# Tuning a minibinder against a Marasmius oreades lectin domain

The target is the ricin B lectin domain-containing protein from Marasmius oreades.

Target sequence: MPLESGDYFILAAHTPGHIYPVARMNDAYPQPVLKYNKAVRPEIATWEVKSLSDTNTYYLYNGGKPAACMNNFVWLNETQQVWRIEPASDEGKFIILSEDRKFGWVAPDGEDAIECRDNVEPSLFEIYAADT

Starting binder: SSEEYAEKYFSAFLRAFAEVMALLSPEDREEFSRILIKALVDYLRAMDEAEDEEEIEKAEKKFEKKMEEVAKEIEKAS

The two are predicted to dock like this:
């Protein structure tokens, strides 16, 4: 089933960790998106996912700022980018790709920035509804 | 104010970063992006944790100094 528009947490499936920015402050952008292996901070870990007309295409926002690929990393700033969020072969897992499928989100083993890279296998993510 | 300073500085950072990074090889772009990300993460954590204006000013000055150093290194590599 395609992901519906809504609010979600994004969790890297291998070496598990939640994906979110460093902080939500005015004038703290551009900022990178990181993987955190510790307890989630729900107030900044919620992603707004907005579905688009094409199947499995979305805009992604955190704190009202869109996510986009720049220089091989995922950044929150002012530039919208269409993302493909497609089910992986592993049930309940997703890959996150650029519109042309050339770049994908790659999560590090440790607590570090999420990469947006070509020519590598994208990481697997669990994407689940943020509780009320 | 420090808010006006941060806003103006981020605009200059974004423009300089985009212009200079376009001149680098793919390998150098990735290397310098990692350096910039670490500096930015350190700054944002310091700002998020700051409890008074003195800590804010210290974080801003440290970040500005680091960005000047990074900009010089990028120009040498380009």
């Amino acid at each position: 089933m395609p992901l519906e528009s809504g609010d979600y947490f994004i969790l890297a499936a291998h070496t598990p960790g939640h994906i979110y920015p460093v902080a939500r402050m005015n004038d703290a952008y551009p900022q990178p998106v990181l993987k955190y292996n510790k307890a989630v901070r729900p107030e900044i870990a919620t992603w707004e996912v907005k579905s688009l007309s094409d199947t499995n295409t979305y805009y992604l926002y955190n704190g009202g700022k869109p996510a986009a690929c720049m220089n091989n990393f995922v950044w929150l700033n002012e530039t919208q980018q269409v993302w493909r969020i497609e089910p992986a072969s592993d049930e309940g897992k997703f890959i996150i790709l650029s519109e042309d499928r050339k770049f994908g989100w790659v999560a590090p083993d440790g607590e570090d920035a999420i990469e947006c890279r070509d020519n590598v296998e994208p990481s697997l993510f669990e994407i689940y509804a943020a509780d009320t | 104010s420090s808010e006006e300073y941060a806003e103006k500085y981020f605009s200059a950072f974004l423009r300089a970063f985009a212009e200079v990074m376009a001149l680098l090889s793919p390998e150098d772009r990735e290397e310098f992006s990692r350096i910039l990300i670490k500096a930015l993460v350190d700054y944002l954590r310091a700002m998020d944790e700051a409890e008074d204006e003195e800590e804010i000013e210290k974080a801003e000055k440290k970040f500005e100094k680091k960005m000047e150093e990074v900009a010089k290194e990028i120009e040498k590599a380009s």

All structures and binding effects here are computed predictions, which only experiments could confirm.

## Step 1: Positions 7, 10 and 47

Problem: What does E7→R/F10→R/M47→F do to the starting binder?

Solution: Predicted affinity holds level, so the start remains the current lead. Binder E7 sat near the like-charged target D27, while R7 makes no lasting contact. R10 gives up phenylalanine's contact with target A28 but forms a salt bridge to D27, and F47 rests more fully on target M25. These apparent gains bring no net benefit.

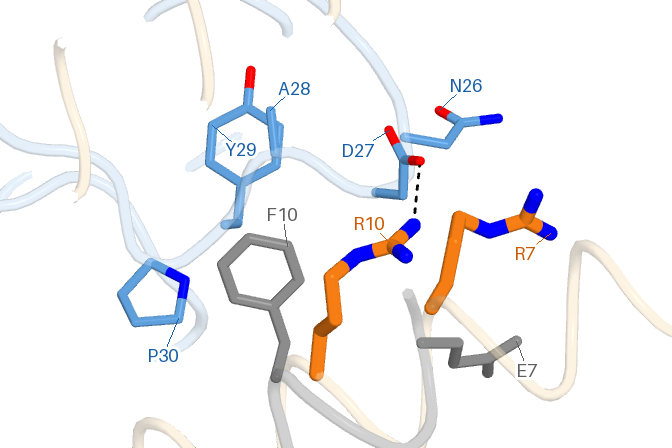
F10→R and E7→R near target D27 and A28, with old side chains gray, new ones orange and target residues blue. Here and below, any dashes link polar atoms that lie close in one sampled model; the description keeps to bonds found in a majority of the models.

## Step 2: Position 37

Problem: How does the binder respond to I37→W?

Solution: Predicted affinity falls. Binder I37, on helix 2, nestles among target P32, F73, W75 and A113. The variant cannot be placed reliably, perhaps because tryptophan is too bulky for this hydrophobic patch.

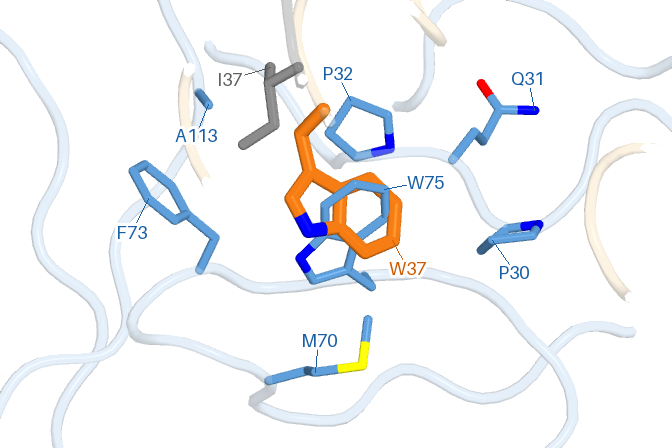
I37→W overlaid on the earlier pose, with target P32, F73, W75 and A113.

## Step 3: Positions 29, 34 and 40

Problem: What follows from R29→M/R34→V/L40→W?

Solution: The set is computed to be strongly unfavorable, and its binding mode is uncertain. In the current lead, R29 grazes target N71, R34 lies on target F73 and pairs with E115, and L40 meets target P32 and W75. Losing the charge pair or crowding the patch could each contribute.

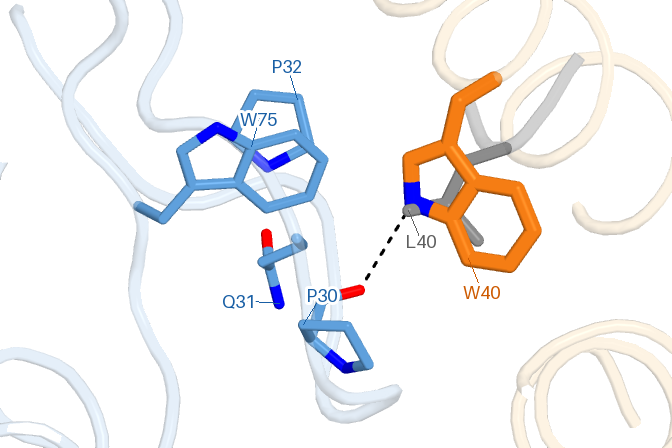
L40→W beside target P32 and W75.

## Step 4: Positions 7, 34 and 40

Problem: How do the polar substitutions E7→Q/R34→Q/L40→H fare?

Solution: The predicted effect is negative, with no dependable placement. Glutamine removes binder E7's charge near target D27, but also the charge R34 offers target E115. Histidine may additionally suit target P32 and W75 less well than leucine.

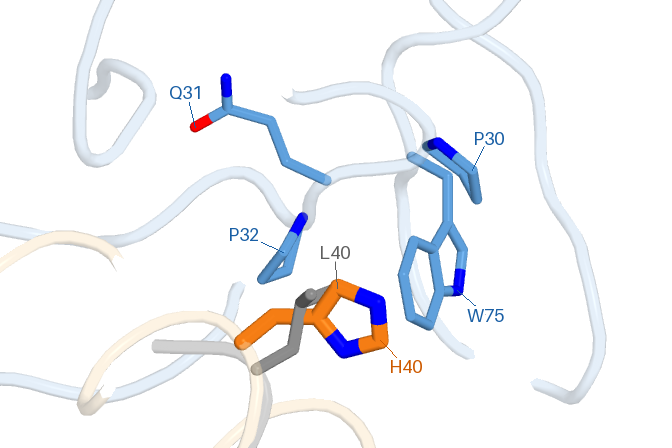
L40→H overlaid on the earlier pose, near target P32 and W75.

## Step 5: Positions 13, 14 and 37

Problem: What happens with F13→Y/L14→I/I37→L?

Solution: Predicted affinity falls, and the pose becomes uncertain. Binder F13 has no stable target contact and L14 only brushes target P30, so suspicion rests on the altered branching at 37. Effects on the binder's own packing remain possible.

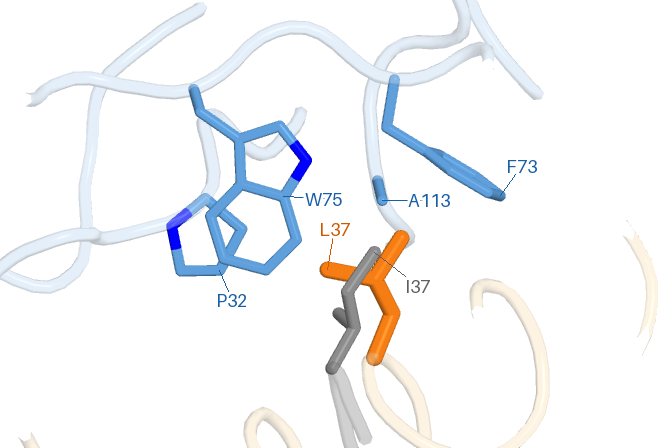
I37→L among target P32, F73, W75 and A113.

## Step 6: Positions 34, 37 and 45

Problem: Where does R34→E/I37→H/R45→E take the design?

Solution: Predicted affinity falls sharply, leaving no trustworthy pose. Binder R45 only skims target V22, L34 and Y36. The likelier causes are a negative charge facing target E115 and a polar ring replacing binder I37, though neither is tested alone.

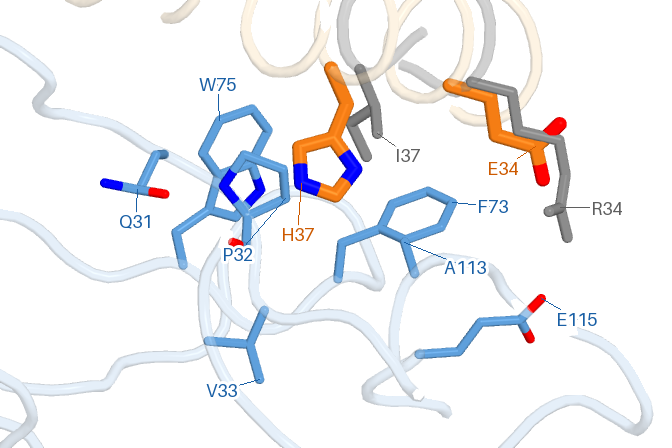
I37→H and R34→E overlaid on the earlier pose, with target F73, W75 and E115.

## Step 7: Positions 14, 17 and 44

Problem: What is the effect of L14→H/F17→H/L44→T?

Solution: Predicted affinity rises sharply, and this becomes the current lead. Binder L44 lay against target V22, A28 and Q31, whereas the smaller, polar T44 hydrogen-bonds to target N26. H14 reaches target M70, and H17 loses phenylalanine's faint touch on target N71. The binder shifts, letting its S33 hydrogen-bond to N71. The gain may reflect this repositioning, and no single substitution can claim it.

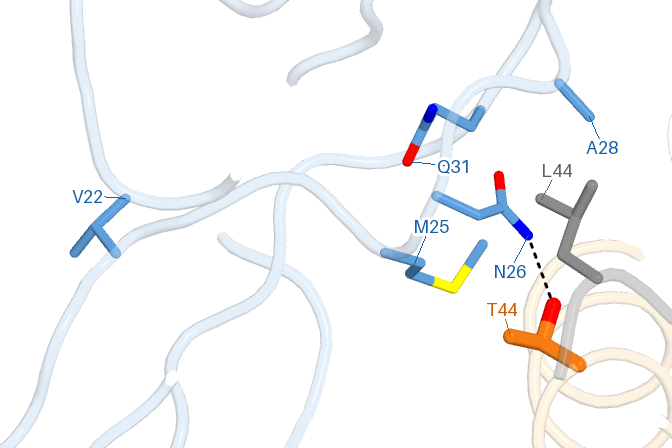
L44→T near target V22, N26, A28 and Q31.

## Step 8: Position 14

Problem: What does H14→M do at this newly changed site?

Solution: It is computed to be favorable and is carried forward. Histidine touched target M70, while methionine settles on target P30 and W75, whose rings plausibly suit a flexible, nonpolar chain. The pose moves again, bringing binder E7, F10 and S11 to target N26, P32 and the A28 backbone, respectively. Binder R45 loses a salt bridge to target E111.

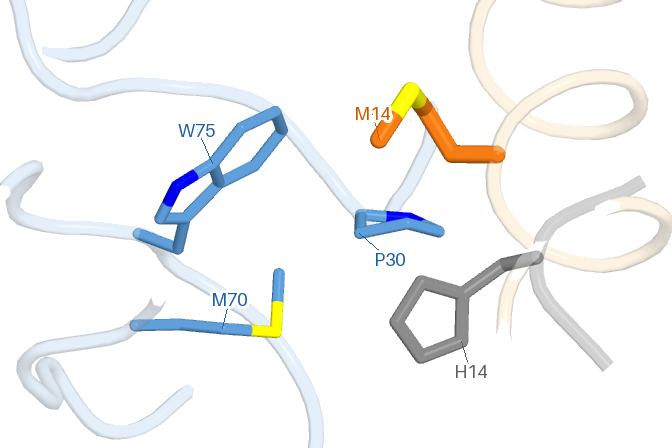
H14→M with target P30, M70 and W75.

## Step 9: Positions 11, 15 and 33

Problem: How does S11→W/R15→I/S33→Q compare with the current lead?

Solution: The predicted effect is strongly negative, and no convincing complex emerges. Binder S11 and R15 hydrogen-bond to the target backbone around Y29, while S33 sits against target F73. Tryptophan probably overfills serine's space, and isoleucine's side chain cannot hydrogen-bond.

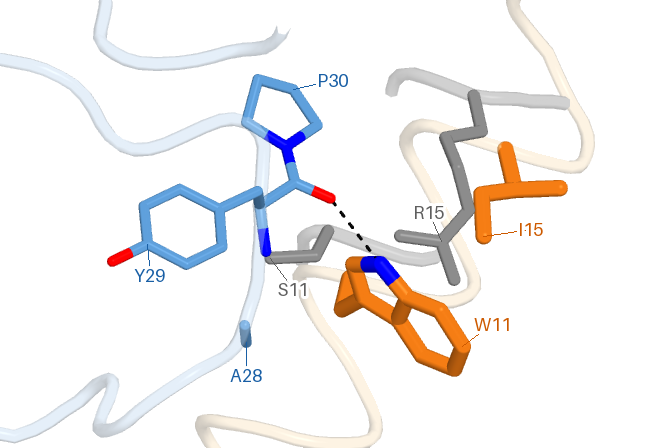
S11→W and R15→I beside target A28, Y29 and P30.

## Step 10: Positions 3, 7 and 8

Problem: What comes of E3→L/E7→V/K8→R, early in helix 1?

Solution: Predicted affinity rises, and all three enter the current lead. Binder L3 reaches target V22, where glutamate had no steady partner. V7 exchanges target N26 for V22, A28 and Q31. Lysine only grazed target A28, but R8 lies along target M25 and forms a salt bridge with D27. Nonpolar burial and charge pairing may share the credit.

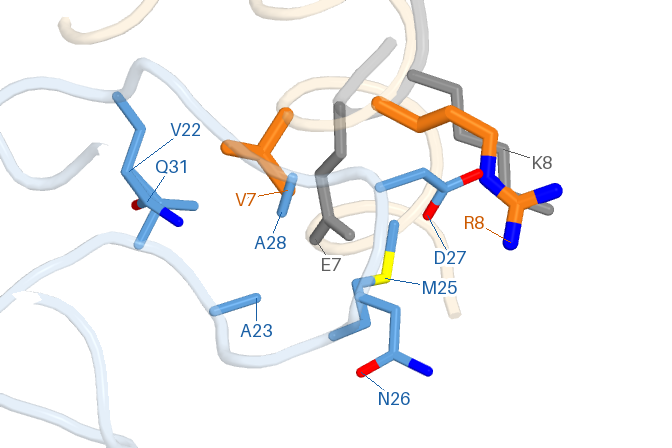
E7→V and K8→R with target V22, M25, D27, A28 and Q31.

## Step 11: Position 30

Problem: What does E30→I change?

Solution: The predicted effect is neutral, and the current lead stays. Binder E30 touches target N72 and pairs with R117, but also sits near the acidic E115. Isoleucine contacts target N71 and N72, while binder R34 loses its E115 bridge. Lost attraction and relieved repulsion may cancel.

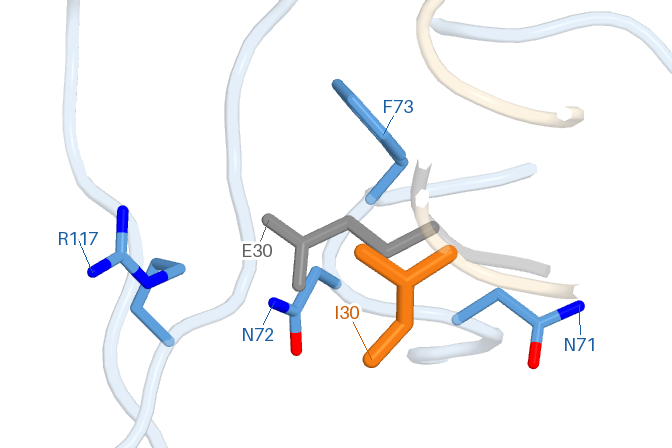
E30→I near target N71, N72 and R117.

## Step 12: Positions 4, 7 and 29

Problem: How does E4→L/V7→H/R29→Y turn out?

Solution: It is computed to be strongly unfavorable. Binder H7 leaves valine's site for target M25 and N26, and L4 moves from target M25 to N26. Y29 touches target M70 and N71 without arginine's hydrogen bond. Binder R8 and S11 also release target D27, suggesting that helix 1 fits this loop less well.

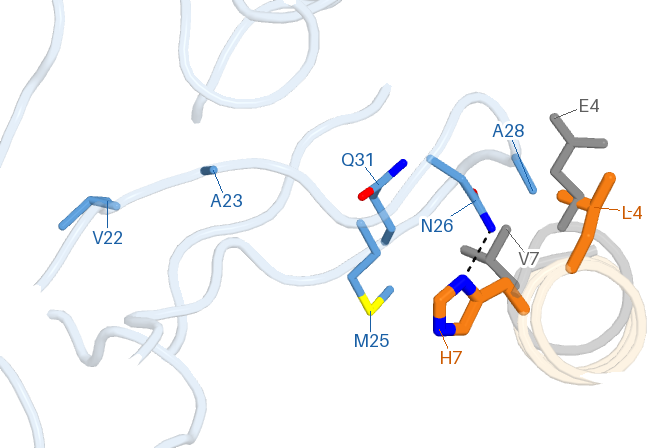
V7→H and E4→L near target V22, M25 and N26.

## Step 13: Position 34

Problem: What happens with R34→H alone?

Solution: Predicted affinity is about unchanged, so R34 stays. Histidine keeps the contact with target F73 and trades the E115 salt bridge for a hydrogen bond to target D112. That bridge therefore seems replaceable.

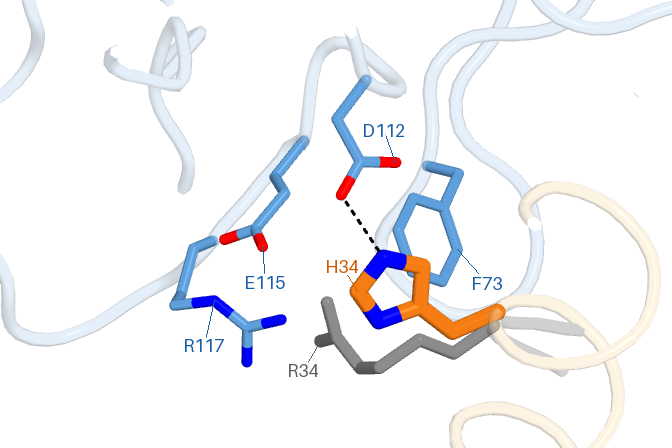
R34→H with target F73, D112, E115 and R117.

## Step 14: Position 45

Problem: How does R45→Q affect the design?

Solution: It is computed to be neutral and is not kept. Binder R45 hydrogen-bonds to the backbone of target E111, which the shorter glutamine scarcely reaches. The bond apparently adds little.

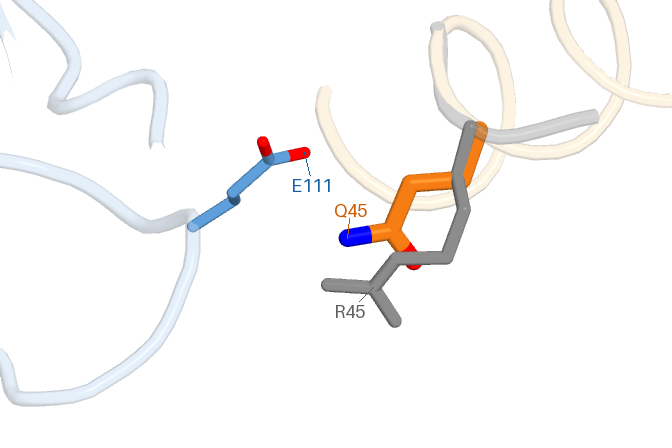
R45→Q beside target E111.

## Step 15: Positions 4, 8 and 15

Problem: What results from E4→L/R8→Q/R15→K?

Solution: Predicted affinity hardly moves, and the current lead stands. Binder L4 again meets target N26, Q8 touches target A28 without the D27 bridge, and K15 keeps target P30 but loses the Y29 hydrogen bond. Since L4 and the missing bridge are tolerated here, H7 or Y29 may explain step 12.

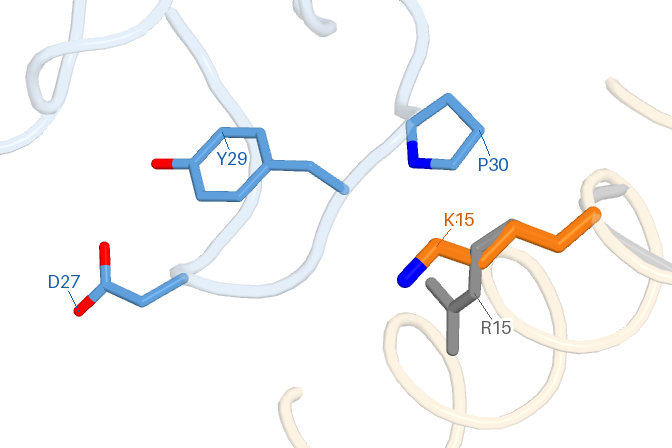
R15→K near target Y29 and P30.

## Step 16: Position 40

Problem: What does the isomer swap L40→I do?

Solution: The predicted effect is negligible, and L40 remains. Isoleucine sits more loosely against target V22 and P32, and binder T44 loses its contact with V22. The packing here seems to allow some slack.

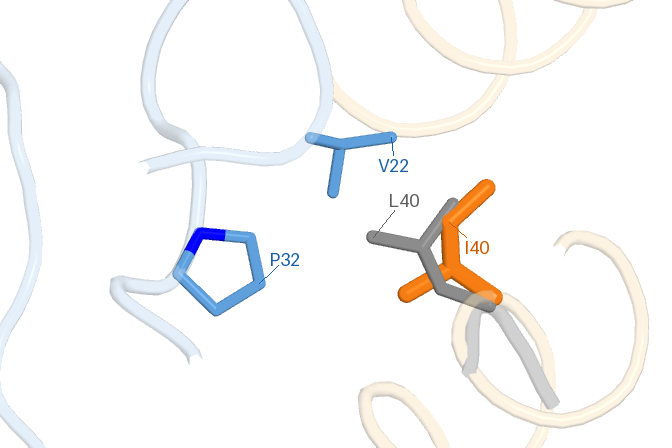
L40→I with target V22 and P32.

## Step 17: Position 4

Problem: How does the binder take E4→V?

Solution: Predicted affinity falls. Binder E4 rested on target M25, but valine finds no steady partner. The pose shifts, separating binder V7 from target V22 and Q31, and R8 from target D27. Leucine was tolerated in step 15, so valine's short, branched shape is a likelier cause than the lost charge.

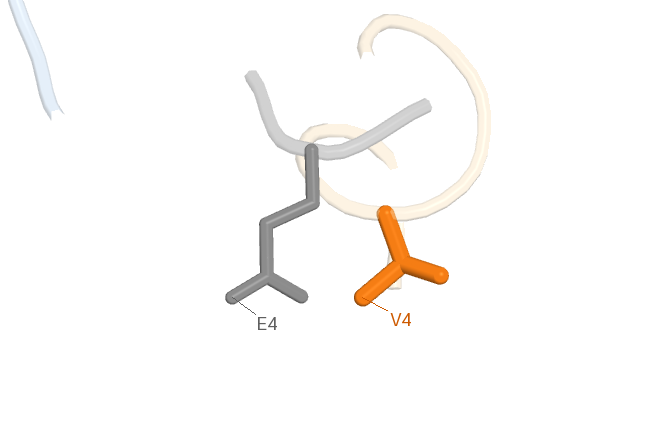
E4→V with the old binder overlaid on the new pose and no target residue near enough to draw.

## Step 18: Position 30

Problem: What follows from E30→A?

Solution: It is computed to be neutral, so E30 is retained. Alanine still touches target N72 but cannot pair with R117, and binder R34 again loses its bridge to target E115. As in step 11, this charge network appears to offer little net gain.

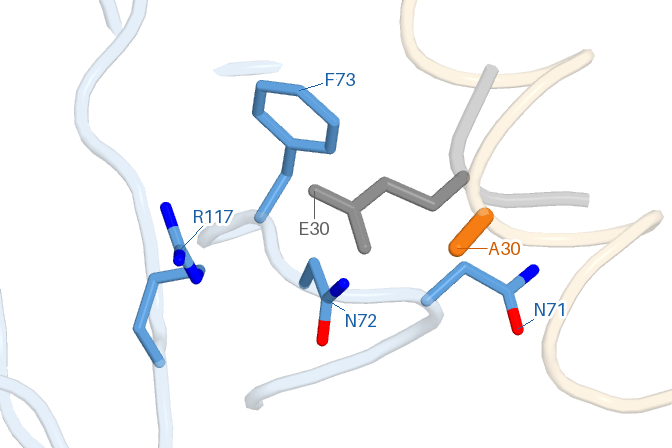
E30→A near target N72 and R117.

## Step 19: Positions 10, 14 and 37

Problem: What is the result of F10→W/M14→R/I37→L?

Solution: Predicted affinity falls steeply, with no reliable bound arrangement. Binder F10, M14 and I37 all press against target W75 and either P30 or P32. Added bulk, charge and altered branching could each disrupt this cluster.

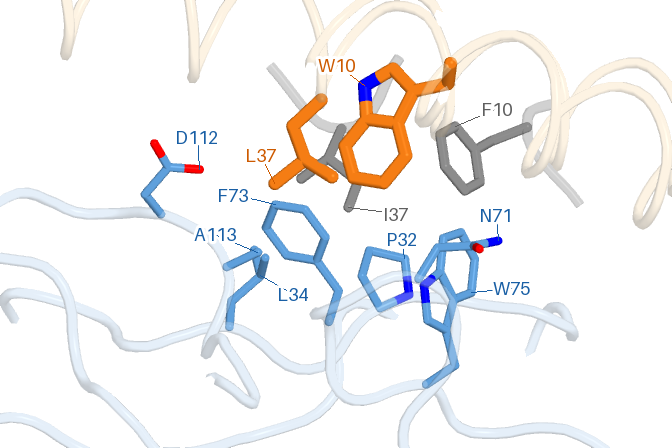
I37→L and F10→W around target P32, F73 and W75.

## What this target wants

The best design comes from step 10 and carries E3→L/E7→V/K8→R/L14→M/F17→H/L44→T. Its modelled interface is confident, and its predicted affinity is far above the start's.

Final binder: SSLEYAVRYFSAFMRAHAEVMALLSPEDREEFSRILIKALVDYTRAMDEAEDEEEIEKAEKKFEKKMEEVAKEIEKAS

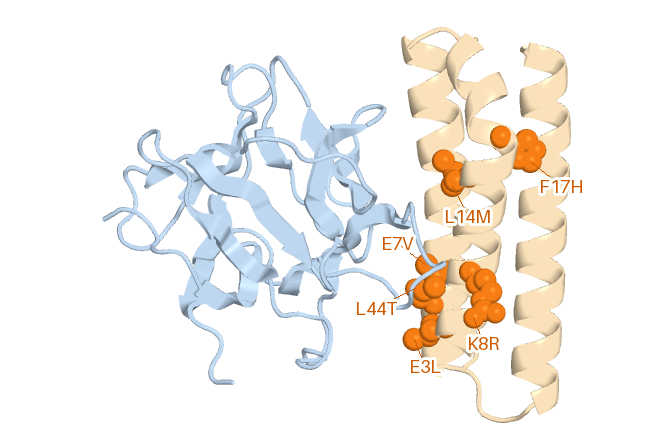
The final complex, with the target pale blue, the binder pale orange and side chains that differ from the start as orange spheres.

The predictions favor nonpolar binder residues F10, M14, I37 and L40 over the target surface formed by P30, P32, F73 and W75. Methionine in place of histidine at 14 is the only gain isolated by a single substitution, and every variant replacing I37 loses predicted affinity.

Along the target stretch from V22 to Q31, they favor hydrophobic binder residues at 3 and 7, a small hydrogen-bonding serine at 11, and R8 facing target D27, although these were tested only in groups. The same caution applies to binder H17 and T44. Binder positions 30 and 45 are more permissive, and 34 accepts arginine or histidine against target F73.

The predictions disfavor tryptophan at binder position 37 and valine at 4. Less directly, they also argue against bulk at 11, rings at 7 or 40, and charge within the hydrophobic cluster.